The binder covers a patch of strands, loops and a short stretch of helix, where hydrophobic side chains lie among lysines and histidines. This surface belongs to a cupin domain-containing protein from a Saprospiraceae bacterium, and the binder is a 93-residue helical miniprotein. All structures and binding effects here are computed, not measured.

Target: MNVIIHEINEKLKTSDHPVARIFYKSGDSKILLIGFLKGMTLAQHKTHVPAMLVVLSGEVKYIQENKILVLHKYDSQDIPLEVKHEVFAEADSLCMLIKC

Starting binder: NKHYTEGEQRLIRLDKKLDKELAKPEQDFLKIAQILNNIILYALVEFDDADEFIEKLLKRVIRKLKKEKGSFAKDSVSQMTEVYDFLASSLNR

Names such as K84 always denote target residues; binder residues go by position. Each variant is built from and compared with the reference, the best design so far.

## Positions 10, 42, 45 and 46

Where does a variant with R to W at position 10, Y to L at 42, V to Q at 45 and E to N at 46 stand? The original arginine and tyrosine hydrogen-bond to the Q44 and A43 backbones, the valine touches L42 and H45, and the glutamate touches H45.

Far behind the reference, by prediction, with no reliable pose. Several neighboring contacts are disturbed together, so no single substitution can be blamed.

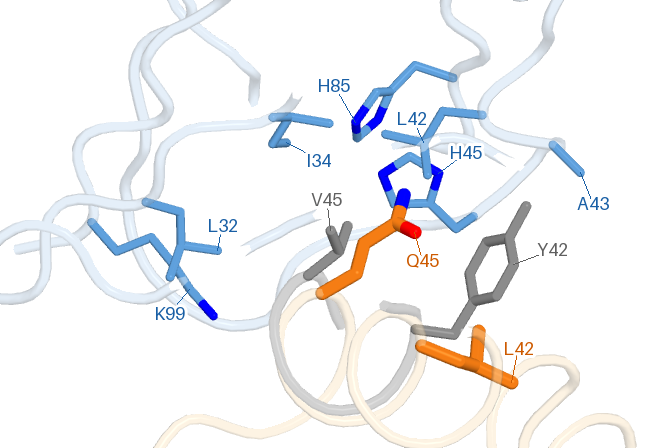
V to Q at position 45 and Y to L at 42 near L42, A43 and H45, with old side chains gray, new ones orange and target residues blue. In every panel, a dashed line is a polar contact in that particular model; the text follows the consensus of the predictions, so the two can differ.

## Positions 6, 34, 44 and 90

Does it help or harm to combine E to R at position 6, Q to R at 34, L to A at 44 and S to D at 90? The glutamate pairs with K84, the glutamine bonds to the T14 backbone, the leucine nestles against A20, I22 and L32, and the serine is free.

It harms predicted binding greatly, and no dependable complex emerges. Alanine may leave a hydrophobic gap, while arginine at 6 could repel K84.

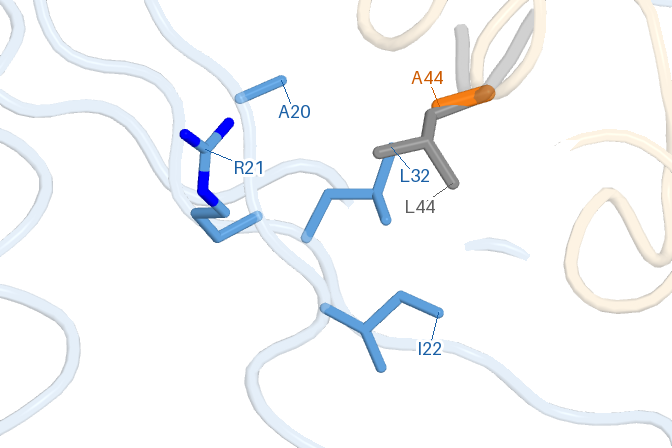
L to A at position 44 beside A20, I22 and L32.

## Positions 46 and 90

Which way does binding move with E to Y at position 46 and S to E at 90? Only the original glutamate has a steady partner, H45.

Sharply downward in the model, which finds no convincing placement. Tyrosine may fit poorly beside H45, but the substitution at 90 could also matter.

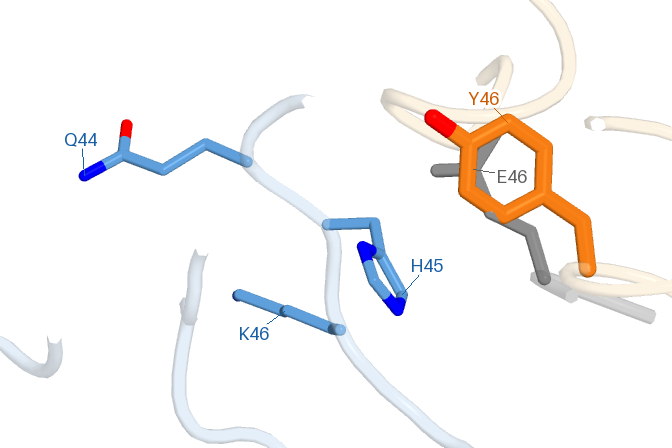
E to Y at position 46 near Q44, H45 and K46.

## Positions 37, 41, 42 and 51

Suppose the reference acquires N to D at position 37, L to G at 41, Y to A at 42 and D to R at 51: what follows? The asparagine bonds to S15 and the P18 backbone, the leucine and tyrosine both touch L42, and the aspartate pairs with K25 and K30.

Predicted binding falls steeply, leaving the pose uncertain. Glycine and alanine remove packing surface, and arginine probably repels the lysines.

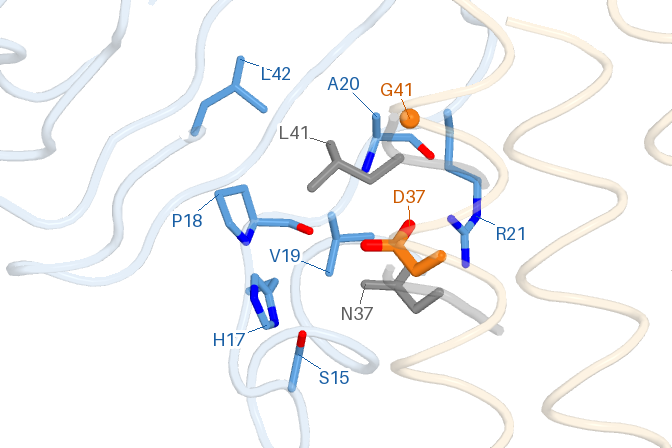
N to D at position 37 and L to G at 41 near S15, P18 and L42.

## Positions 6, 50, 51 and 92

How does a variant with E to N at position 6, A to F at 50, D to Q at 51 and N to D at 92 compare? The original acids pair with K84, K25 and K30, the alanine grazes K30, and position 92 has no steady partner.

It is predicted to trail far behind, without a trustworthy pose. Neutral amides cannot form those salt bridges, which may explain the loss.

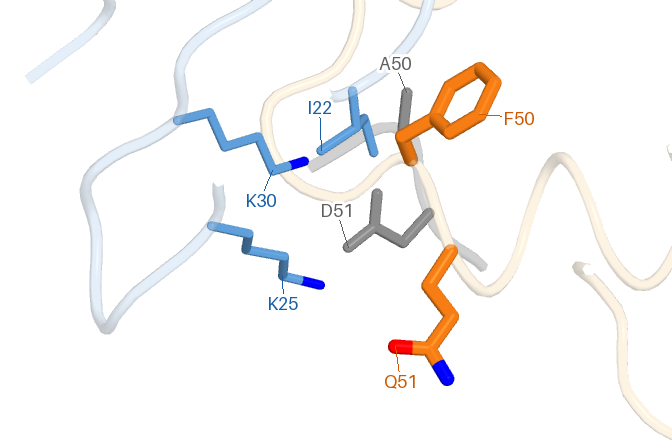
D to Q at position 51 and A to F at 50 near K25 and K30.

## Positions 33 and 38

Do A to D at position 33 and N to E at 38 help or harm? The alanine makes no lasting contact, and the asparagine rests against H17.

They help greatly in the prediction, and both are carried into a new reference. The aspartate forms a salt bridge with K11, while position 38 stays against H17 and adds a backbone hydrogen bond. Position 37 loses its bonds to S15 and P18, but helix 4 now reaches R21 and K25. Acids plausibly suit this basic surface, though the credit cannot be divided.

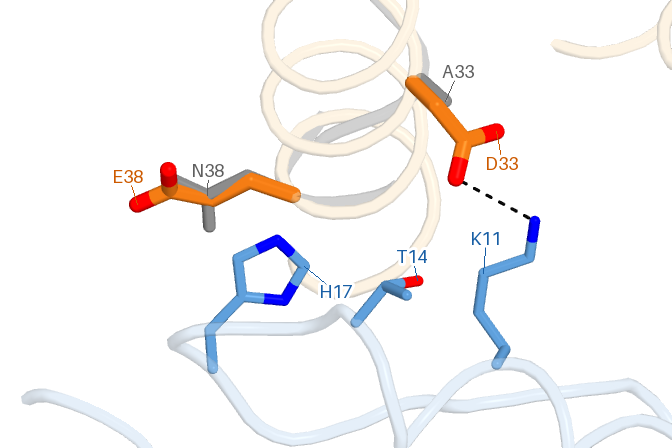
N to E at position 38 and A to D at 33 near K11, T14 and H17.

## Positions 46, 51, 87 and 91

Where does binding go with E to R at position 46, D to E at 51, L to H at 87 and L to F at 91? The acids meet H45 and the K25/K30 pair, respectively; the leucines touch R21 and, through a backbone bond, K25.

Downward, the model says. The arginine bonds to H48 and position 51 keeps its salt bridges, but 87 and 91 lose their contacts, perhaps loosening helix 4.

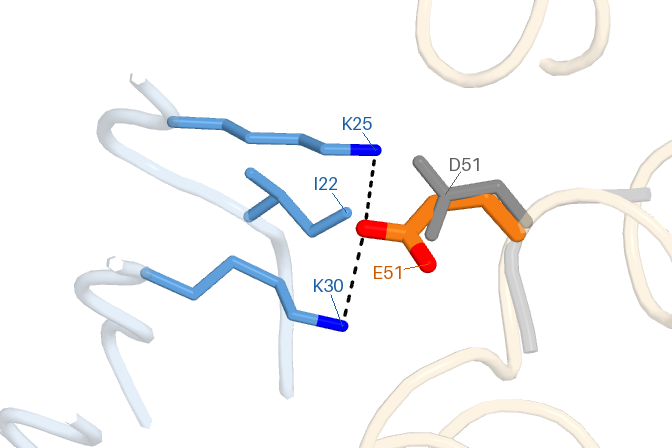
D to E at position 51 beside I22, K25 and K30.

## Positions 38, 40, 42 and 46

What would happen with E to L at position 38, I to D at 40, Y to I at 42 and E to Q at 46? In order, the originals touch H17, brush A20 and R21, lie against L42 and A43, and touch H45.

Binding would be expected to drop sharply, and no clear pose appears. Losing the tyrosine ring and placing a charge near A20 are both plausible causes.

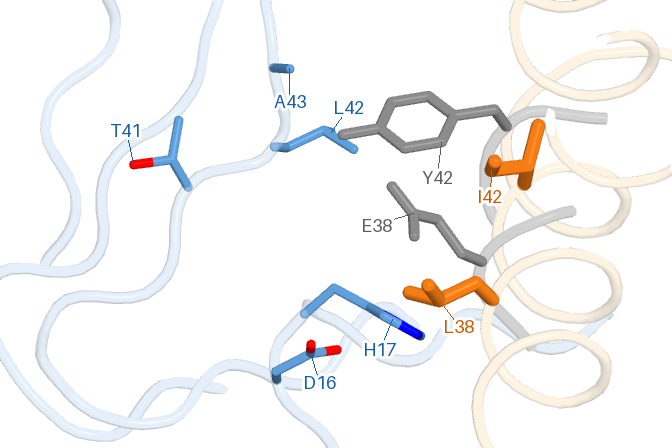
Y to I at position 42 and E to L at 38 near H17, L42 and A43.

## Positions 34 and 87

Where do Q to F at position 34 and L to Y at 87 leave the binder? The glutamine makes backbone hydrogen bonds with T14 and H17, and the leucine leans on R21.

Behind the reference in predicted binding. The tyrosine still meets R21, and the phenylalanine spreads over S15, D16 and H17 but cannot bond to T14. That loss, with the broken salt bridge between position 6 and K84, may outweigh the added packing.

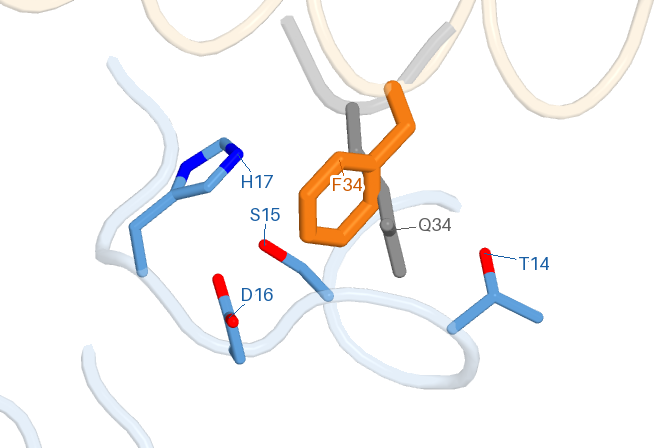
Q to F at position 34 beside T14, S15, D16 and H17.

## Positions 30 and 41

Are L to F at position 30 and L to I at 41 helpful or harmful? The first leucine touches T14, the second P18, A20 and L42.

Harmful, as modelled. Isoleucine keeps the same partners, but phenylalanine only skims T14, and position 37 loses a hydrogen bond to R21. Shape seems to matter even among hydrophobic residues.

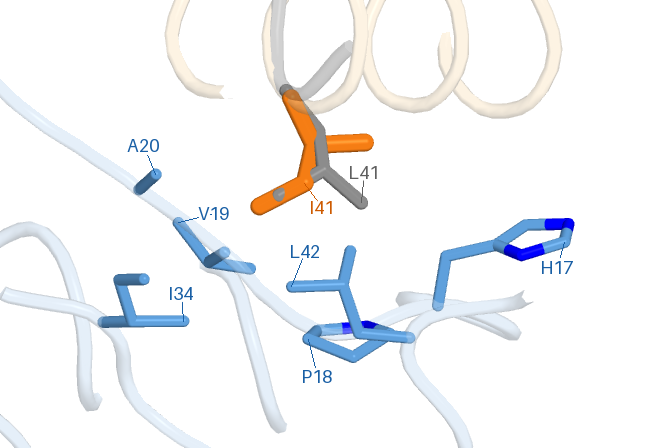
L to I at position 41 against P18, A20 and L42.

## Positions 34, 57, 86 and 90

Which direction does binding take with Q to R at position 34, L to F at 57, F to A at 86 and S to I at 90? Only the glutamine has steady partners, T14 and H17.

Upward, by prediction, so all four substitutions enter the reference. Arginine preserves the hydrogen bonds, alanine settles against R21, isoleucine brushes I22 and K25, and position 57 stays clear of the target. Acids at 49 and 82 gain salt bridges with K30 and K11, although 82 also approaches the like-charged E7. A smaller residue at 86 may let helix 4 sit closer.

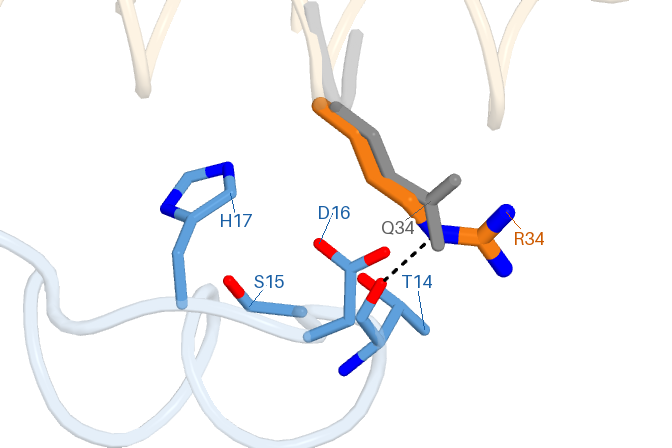
Q to R at position 34 near T14, S15, D16 and H17.

## Positions 6, 33, 37 and 89

If the reference takes E to K at position 6, D to Q at 33, N to K at 37 and S to D at 89, how would it fare? The acids pair with K84 and K11, the asparagine bonds to R21, and position 89 has a backbone bond with K25.

Much worse, the model predicts, with no settled pose. The salt bridges become impossible, and the new lysines probably face positive charges.

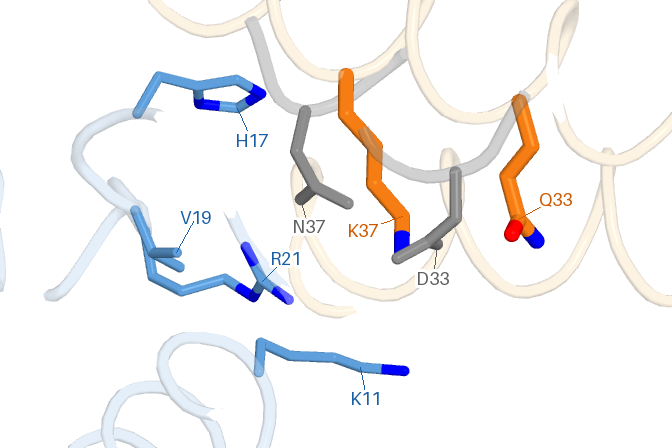
N to K at position 37 and D to Q at 33 near K11 and R21.

## Positions 6, 42, 86 and 92

How does a variant with E to Y at position 6, Y to V at 42, A to D at 86 and N to E at 92 place? The originals respectively engage K84, the L42/A43 pair, R21 and K25.

Behind the reference, computationally. The aspartate pairs with K25 and K30, but the new tyrosine trades a salt bridge for contact with H45, and positions 42 and 92 disengage. Position 10 also releases Q44, so the losses seem to outweigh the gain.

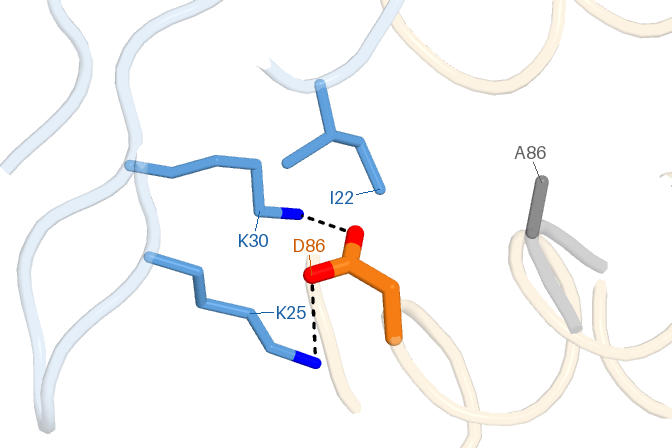
A to D at position 86 beside I22, K25 and K30.

## Positions 29, 85, 86 and 90

Do F to N at position 29, D to K at 85, A to D at 86 and I to N at 90 help or harm? The first two have no steady contacts, the alanine touches R21, and the isoleucine grazes I22 and K25.

Neither, really: predicted binding is about level, and the reference stays. The aspartate again pairs with K25 and K30, while position 82 loses K11 and 89 loses K25. These changes may cancel.

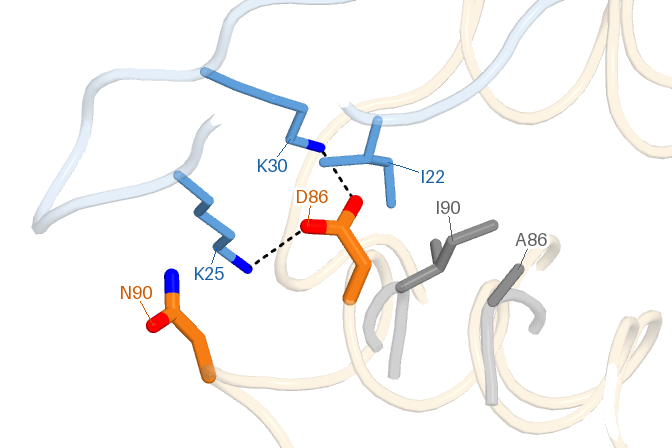
A to D at position 86 and I to N at 90 near I22, K25 and K30.

## Positions 33, 46, 47 and 82

Which way does binding shift with D to H at position 33, E to D at 46, F to Y at 47 and E to M at 82? The acids at 33 and 82 pair with K11, position 46 touches H45, and the backbone at 47 bonds to K99.

Steeply downward in the prediction. Positions 46 and 47 keep their contacts, but histidine barely reaches K11 and methionine merely rests against it and E7. Leaving K11 without an acidic partner is a likely cost, alongside the lost bridge from 49 to K30.

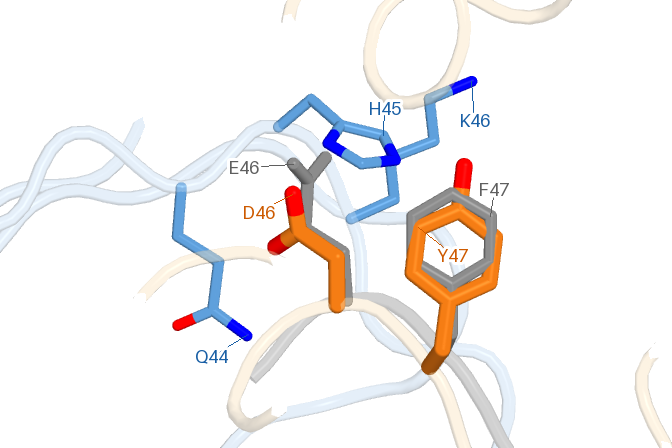
E to D at position 46 and F to Y at 47 near Q44, H45 and K46.

## Positions 30, 37, 46 and 82

What if the reference gains L to Q at position 30, N to L at 37, E to Y at 46 and E to T at 82? The originals meet T14, R21, H45 and K11, in that order.

Predicted binding would fall a long way. Glutamine keeps T14, and tyrosine keeps H45 while bonding to the A43 backbone. However, leucine leaves R21 for K11, threonine disengages, and the polar links from 6, 10 and 34 to K84, Q44 and T14 break. That scattered loss probably dominates.

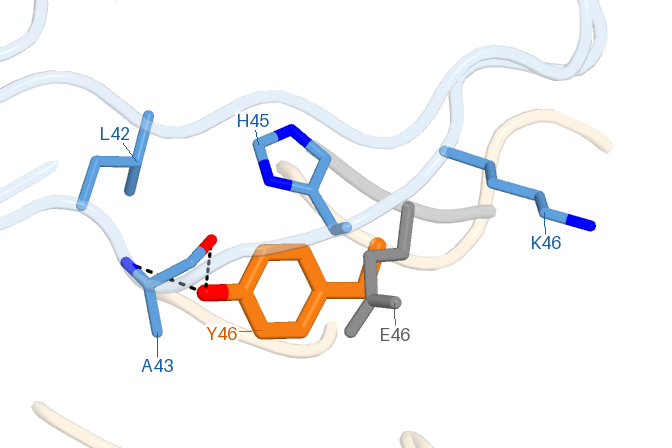
E to Y at position 46 near L42, A43, H45 and K46.

## What the target favors

The best design, predicted to bind far better than the start, carries A to D at position 33, Q to R at 34, N to E at 38, L to F at 57, F to A at 86 and S to I at 90.

Final binder: NKHYTEGEQRLIRLDKKLDKELAKPEQDFLKIDRILNEIILYALVEFDDADEFIEKFLKRVIRKLKKEKGSFAKDSVSQMTEVYDALASILNR

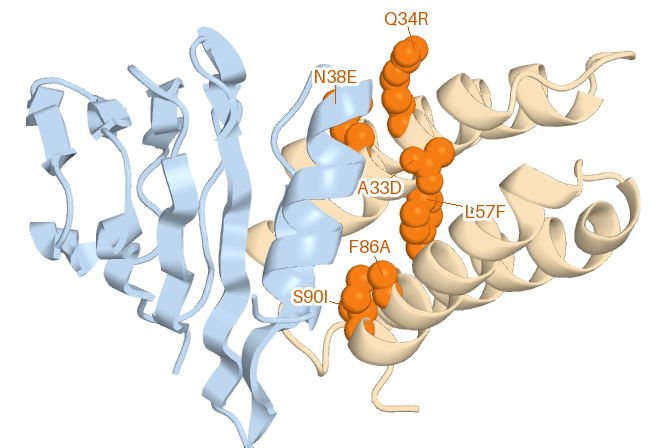
The final complex, with the target pale blue, the binder pale orange and side chains that differ from the start as orange spheres.

The predictions favor a hydrophobic center on helix 2: leucines at 41 and 44, tyrosine at 42 and valine at 45, covering P18, A20, I22, L32 and L42. Around it they favor acids at 6 for K84, at 33 and 82 for K11, and at 49 for K30, plus glutamates at 38 and 46 against H17 and H45. Hydrogen-bonding side chains suit 10, 34 and 37, leucine suits 30, and a small residue fits at 86, where aspartate brings no net predicted gain in the variants tried.

Since substitutions always come in groups, each preference is an inference. The predictions argue against shrinking the central hydrophobic residues, replacing the tyrosine at 42 or glutamate at 46, and neutralizing or reversing the acids that face the target's lysines.